# Mutating a nanobody against a Methanomicrobiales cupin domain protein

The target was a cupin domain protein from Methanomicrobiales.

Target sequence: MKITRLFTGSDDRSHFEDIEIPFEPREAFGFFTIPEPAKAVFFRENPPGYVYPWHTVVCREYVVVIDGEAEIEAGSGEKRTFKKGDVLLAEDLTGQGHRTRVLGKKVWRQLFVTLP

Starting nanobody, numbered sequentially: QLQLVETGGGLVKPGGSLRLSCVVSGFTFSDAIMAWVRQAPGKELEWVSSINGKTGDAYYEDSVKGRFTISTDNAKNTLYLQMSSLKPEDTAVYYCAREDQRPGGPPRLHWGQGTQVTVSS

All structures and effects described here came from computation, and none was measured experimentally.

## CDR1, CDR2 and the target's Val51 to Val58 stretch

The first variant put Asn52Phe into the starting nanobody, the initial template, where Asn52 hydrogen-bonded to the backbone of target Trp54. Predicted binding was much weaker, and no reliable pose emerged. A phenyl ring cannot make that bond and may also have been too bulky.

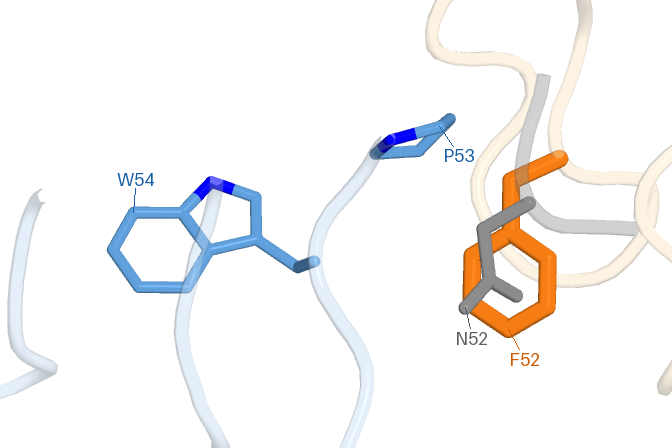
Asn52Phe beside target Pro53 and Trp54, with the old side chain gray, the new one orange and target residues blue. Throughout, dashed lines are the polar contacts of just the one model drawn; the text goes by what most predictions agree on, which may be fewer bonds.

Ile33Tyr changed a CDR1 residue that rested against target Tyr52 and Pro53. It ranked far lower, with no dependable placement on the target. Tyrosine probably needed more room than this hydrophobic contact allowed.

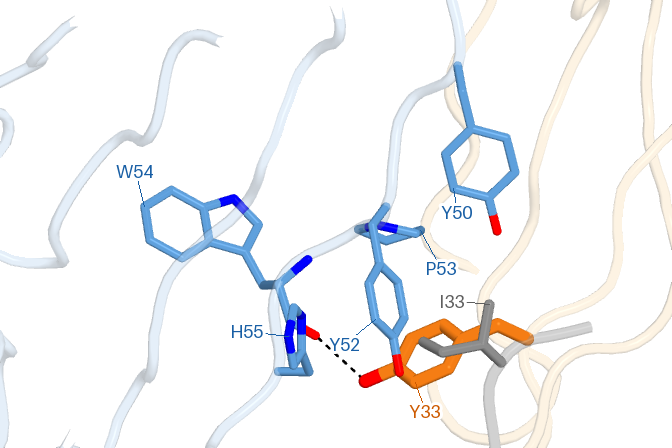
Ile33Tyr near target Tyr52, Pro53 and Trp54.

In Ser50Thr+Ile51Pro, the original serine hydrogen-bonded to the backbone of target Val51 and lay against target Pro53, which the isoleucine grazed. The pair scored far below the template and left the pose uncertain. Proline may have distorted the strand entering CDR2, although neither mutation was tested alone.

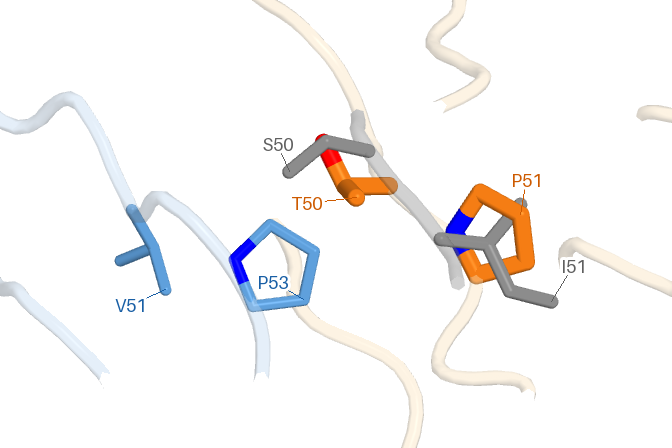
Ser50Thr+Ile51Pro with target Val51 and Pro53.

Ile33Leu+Glu99Met+Gln101Pro altered the Ile33 contact and two CDR3 residues. Glu99 formed a salt bridge with target Arg44 and a hydrogen bond to Tyr52, while Gln101 bonded to the backbone of target Thr56 and touched Val58. The variant was predicted to bind much worse. It gave no trustworthy complex, plausibly because methionine and proline could not supply those polar interactions.

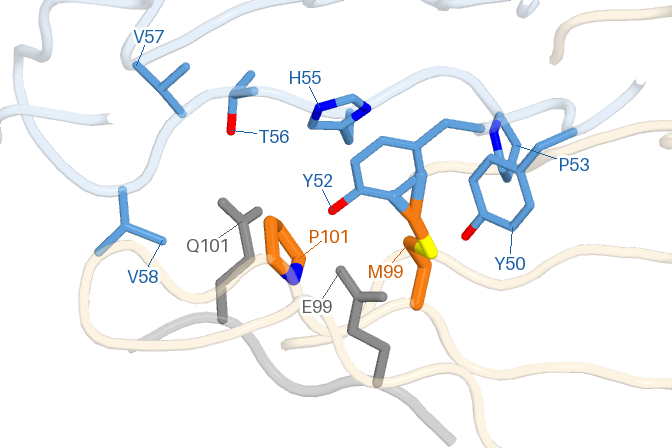
Glu99Met and Gln101Pro near target Tyr52, Thr56 and Val58.

Ser50Arg+Tyr59Leu replaced Ser50 along with a tyrosine that covered target Val51, Pro53 and Arg99 and hydrogen-bonded to that arginine. Expected affinity fell sharply, and the pose was unresolved. Crowding by a long arginine in place of serine was one possible cause.

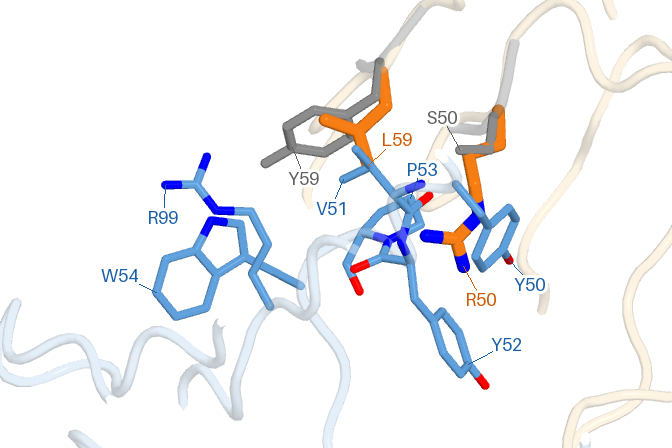
Ser50Arg+Tyr59Leu laid onto the template's pose, with target Val51, Pro53 and Arg99.

Gln101Arg changed only the residue facing target Thr56 and Val58. It ranked about level with the template and was not kept. Arginine preserved both the hydrogen bond and the packing, suggesting that another long side chain with a polar tip could do the job.

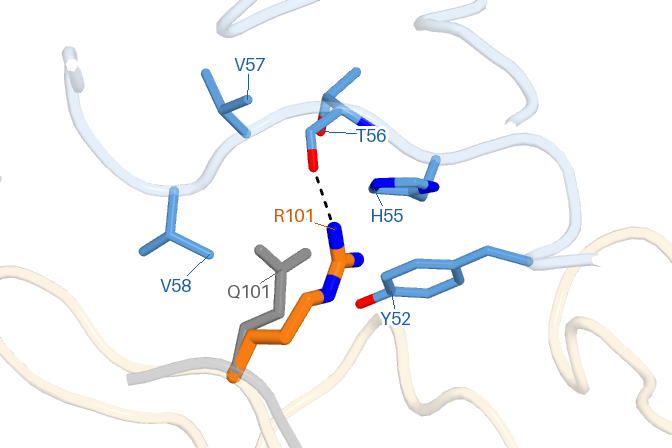
Gln101Arg beside target Thr56, Val57 and Val58.

Ser50Tyr+Tyr59Phe+Pro106Leu revisited the pair over target Val51 and Pro53 and replaced a proline lying on target Phe42. Predicted binding was far weaker, without a credible pose. Every variant enlarging Ser50 had fared badly, hinting at limited space, but each carried other mutations.

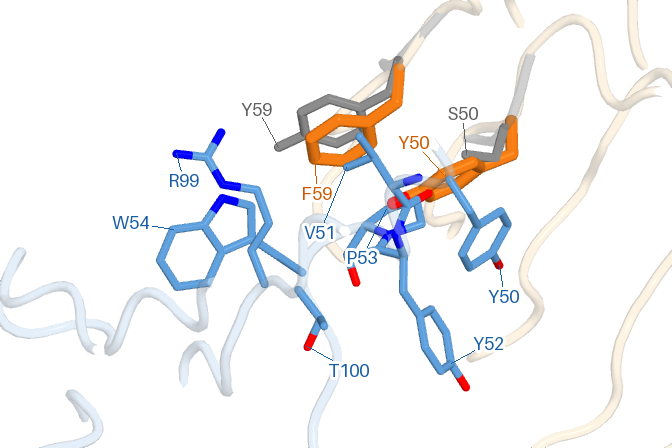
Ser50Tyr and Tyr59Phe superimposed on the template's pose, with target Val51, Pro53 and Arg99.

## The CDR2 tip and the CDR3 loop

Thr55Asn altered a CDR2 residue with no consistent target contact. It scored above the template and replaced it. Asn55 only brushed target Trp54, but nearby binder Asp57 gained packing against target Pro53, so the benefit may have come from a small adjustment of the loop.

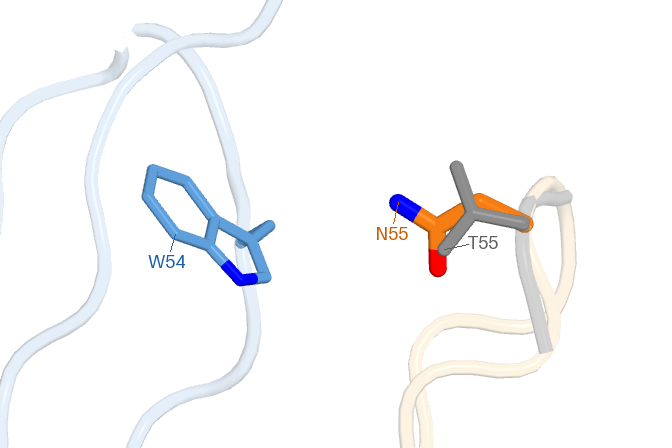
Thr55Asn next to target Trp54.

Ile51Arg+Gly104Pro changed the isoleucine skimming target Pro53 and a glycine whose backbone hydrogen-bonded to target Thr114. This combination was expected to reduce affinity greatly and could not be placed reliably. Proline restricts the backbone and lacks an amide hydrogen, either of which could have mattered, as could the new charge at position 51.

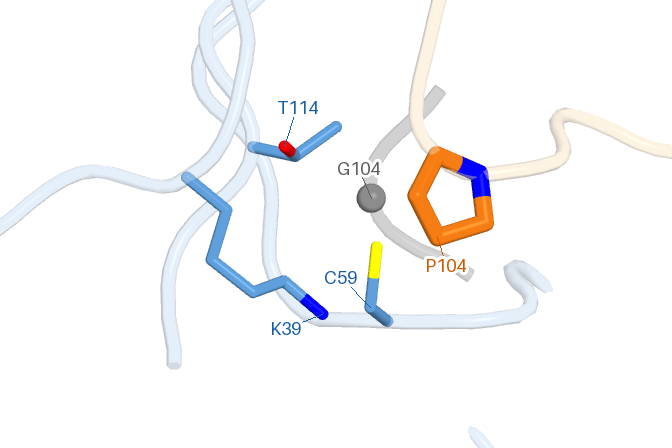
Gly104Pro with target Lys39, Cys59 and Thr114.

Ile33Leu+Arg102Met+Pro103Ile combined a change over target Tyr52 and Pro53 with two beside target Val58, which Pro103 contacted and Arg102 grazed. It ranked far lower and had no convincing pose. Both variants containing Ile33Leu did poorly, though losing the proline's rigidity might also have contributed here.

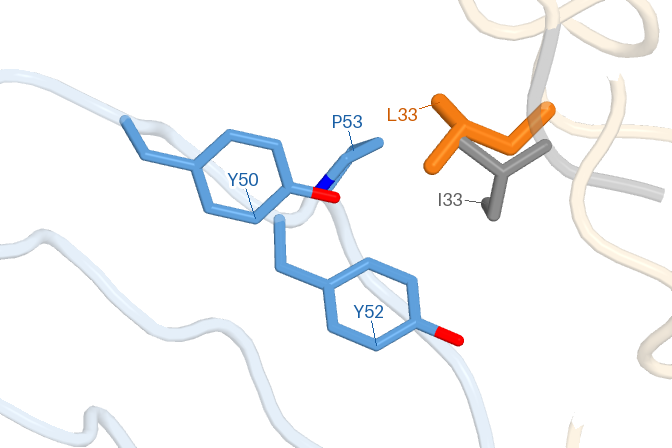
Ile33Leu near target Tyr50, Tyr52 and Pro53.

Gln101Thr returned to the contact with target Thr56 and Val58. Predicted binding dropped steeply, leaving the complex ill defined. Since glutamine and arginine both served, the short, branched threonine probably could not reach the target backbone.

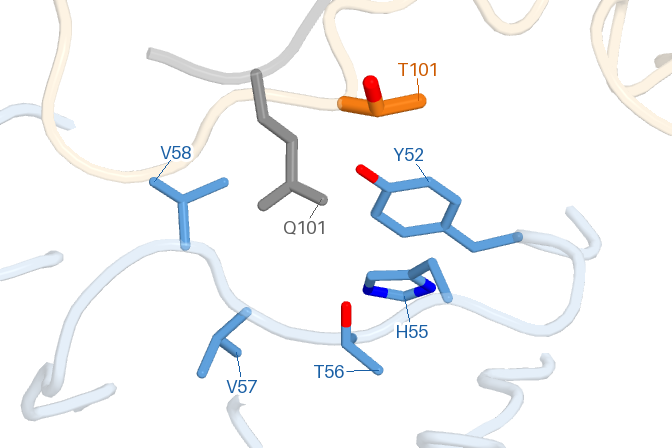
Gln101Thr beside target Thr56, Val57 and Val58.

## Around target Arg99, Val58 and Thr114

Tyr59Val+Pro103Ala shortened the tyrosine spanning target Val51, Pro53 and Arg99 and removed the proline against target Val58. The variant was predicted to bind better and became the template. Val59 still touched target Val51 and Pro53 but left Arg99, which now formed a salt bridge with binder Asp57. Ala103 met target Cys59, and Asn55 gained a hydrogen bond to the backbone of target Trp54.

The hydrogen bonds from binder Ser50 to target Val51 and from binder Gly104 to target Thr114 disappeared. The smaller valine may have let the charged pair meet, outweighing those losses, but the two mutations' contributions could not be separated.

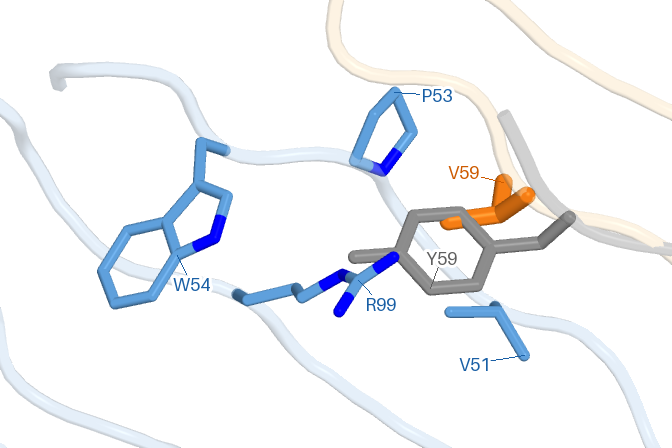
Tyr59Val with target Val51, Pro53, Trp54 and Arg99.

Arg102Ile replaced a residue in marginal contact with target Val58. Predicted binding was essentially unchanged, and the template stayed. Isoleucine made the same faint contact, suggesting that the charge mattered little.

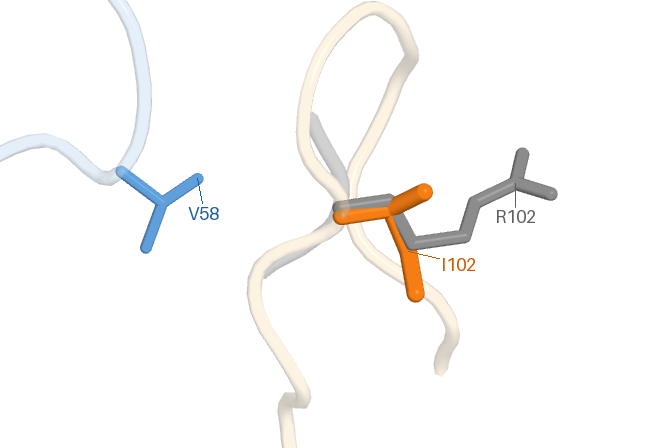
Arg102Ile beside target Val58.

Gly104Trp put a large ring where glycine now lightly touched target Lys39, Ala40, Cys59 and Thr114. It scored far below the template. Tryptophan retained only glancing contacts with Lys39 and Ala40, so its bulk probably kept this part of CDR3 from settling against the target.

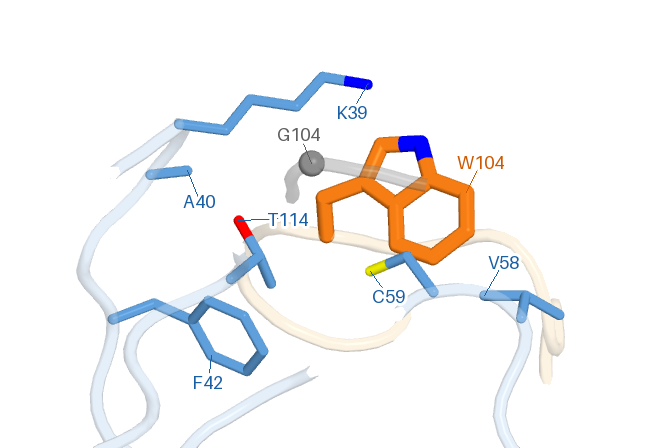
Gly104Trp among target Lys39, Ala40, Cys59 and Thr114.

Ala32Pro+Arg102Ile paired the mutation near target Val58 with one at a CDR1 alanine that had no lasting contact. The ranking hardly moved, and the pair was not adopted. Pro32 made no steady contact and Ile102 still grazed Val58. Binder Gly104 regained its backbone bond to target Thr114, apparently to little effect.

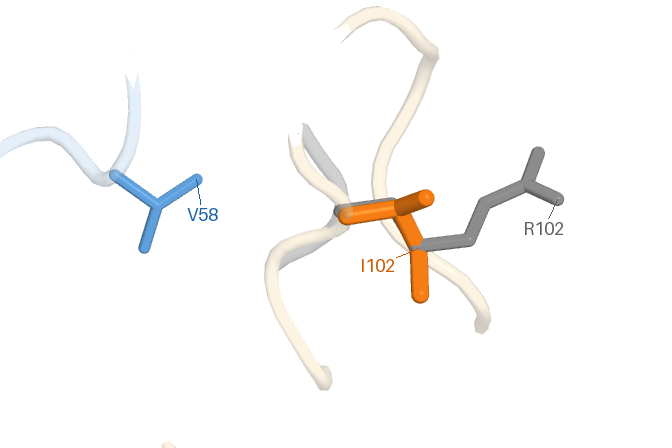
Arg102Ile from the double mutant, with target Val58.

Ala32Pro+Gly53Pro+Arg102Ile added a change at binder Gly53, which also lacked a stable target contact. Predicted binding was stronger, and all three mutations were carried forward. Neither proline engaged the target steadily, while Ile102 and Gly104 behaved as in the preceding variant. That comparison pointed to Gly53Pro, at least in this background. The contacts did not explain the gain, though proline may have stiffened CDR2 in a useful shape.

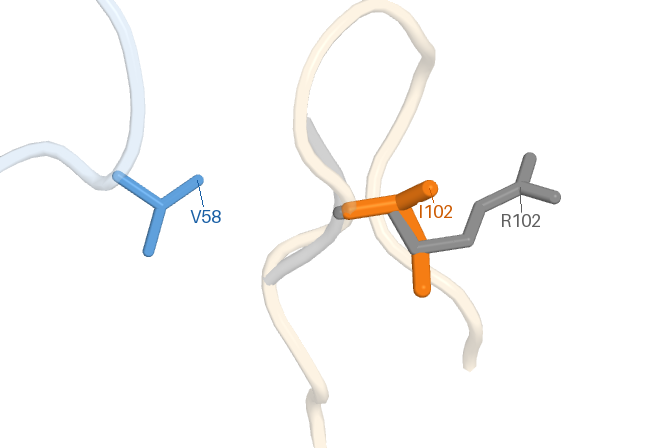
Arg102Ile from the triple mutant, with target Val58.

## Contacts with target Trp54, Val51 and Phe42

Asn55Ile replaced an amide that hydrogen-bonded to the backbone of target Trp54. It ranked lower. Isoleucine lay against Trp54 instead, and that nonpolar contact apparently did not repay the lost bond. Like the original threonine, it is also beta-branched, which may have suited the loop less well.

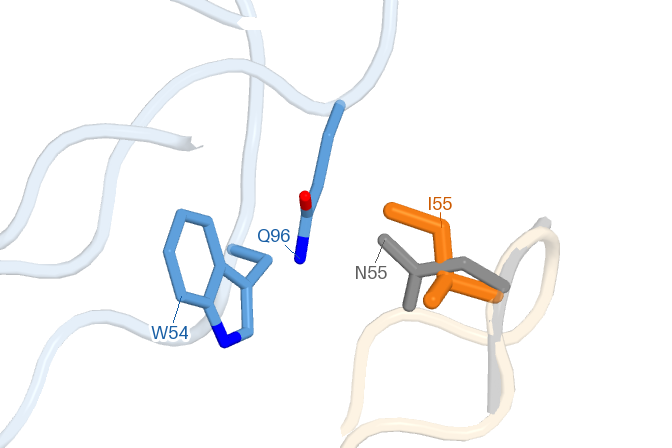
Asn55Ile near target Trp54 and Gln96.

Val59Tyr+Gly104Tyr+Pro106Gln changed the valine on target Val51 and Pro53, the glycine bonded to target Thr114 and the proline on target Phe42. It was expected to reduce affinity substantially. Tyr59 recovered its contacts with target Arg99, and Ser50 its bond to target Val51, but binder Asp57 lost its salt bridge and Asn52 its packing against target Pro53. Tyr104 merely brushed target Lys39, and Gln106 had no steady partner. The CDR3 losses probably contributed, although no mutation was isolated.

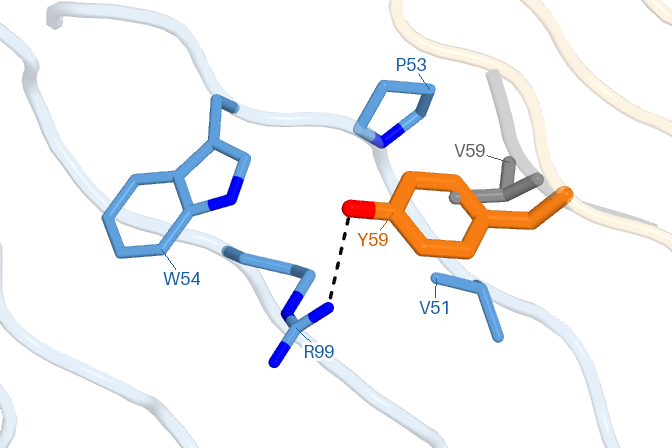
Val59Tyr with target Val51, Pro53, Trp54 and Arg99.

## The interface as a whole

The best design carried Ala32Pro+Gly53Pro+Thr55Asn+Tyr59Val+Arg102Ile+Pro103Ala. It ranked far above the starting nanobody, with moderate confidence in its predicted interface.

Final sequence: QLQLVETGGGLVKPGGSLRLSCVVSGFTFSDPIMAWVRQAPGKELEWVSSINPKNGDAVYEDSVKGRFTISTDNAKNTLYLQMSSLKPEDTAVYYCAREDQIAGGPPRLHWGQGTQVTVSS

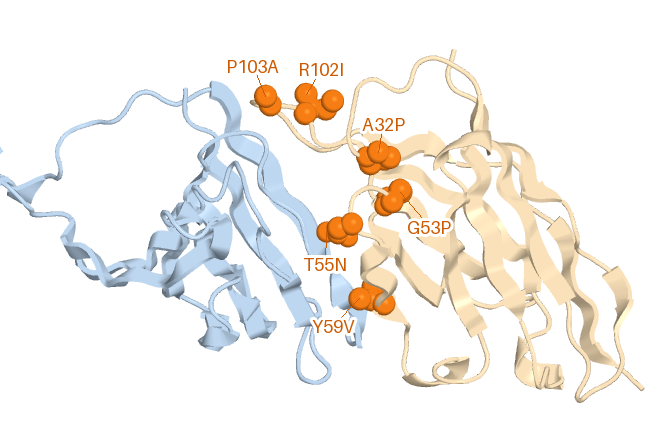
The final complex, with the target pale blue, the binder pale orange and the mutated side chains as orange spheres.

The predictions favored a binder that combined backbone hydrogen bonds with compact packing along target Tyr50 to Trp54. Binder Asn52, Asn55 and Asp57 offered short polar groups to the Trp54 backbone, while Ile33, Trp47, Ser50 and Val59 packed along the preceding residues. Two acids met target arginines, Asp57 pairing with Arg99 and Glu99 with Arg44. Proline at binder position 53 appeared to help indirectly.

In CDR3, the predictions favored a long polar side chain at 101, glycine at 104, and the retained Pro106 and Pro107 against target Phe42, with either arginine or isoleucine tolerated at 102. They argued against aromatic replacements at binder positions 33, 52 and 104, threonine at 101 and isoleucine at 55. Enlarging Ser50 or replacing Ile51 also looked risky, though that evidence came only from combined mutations.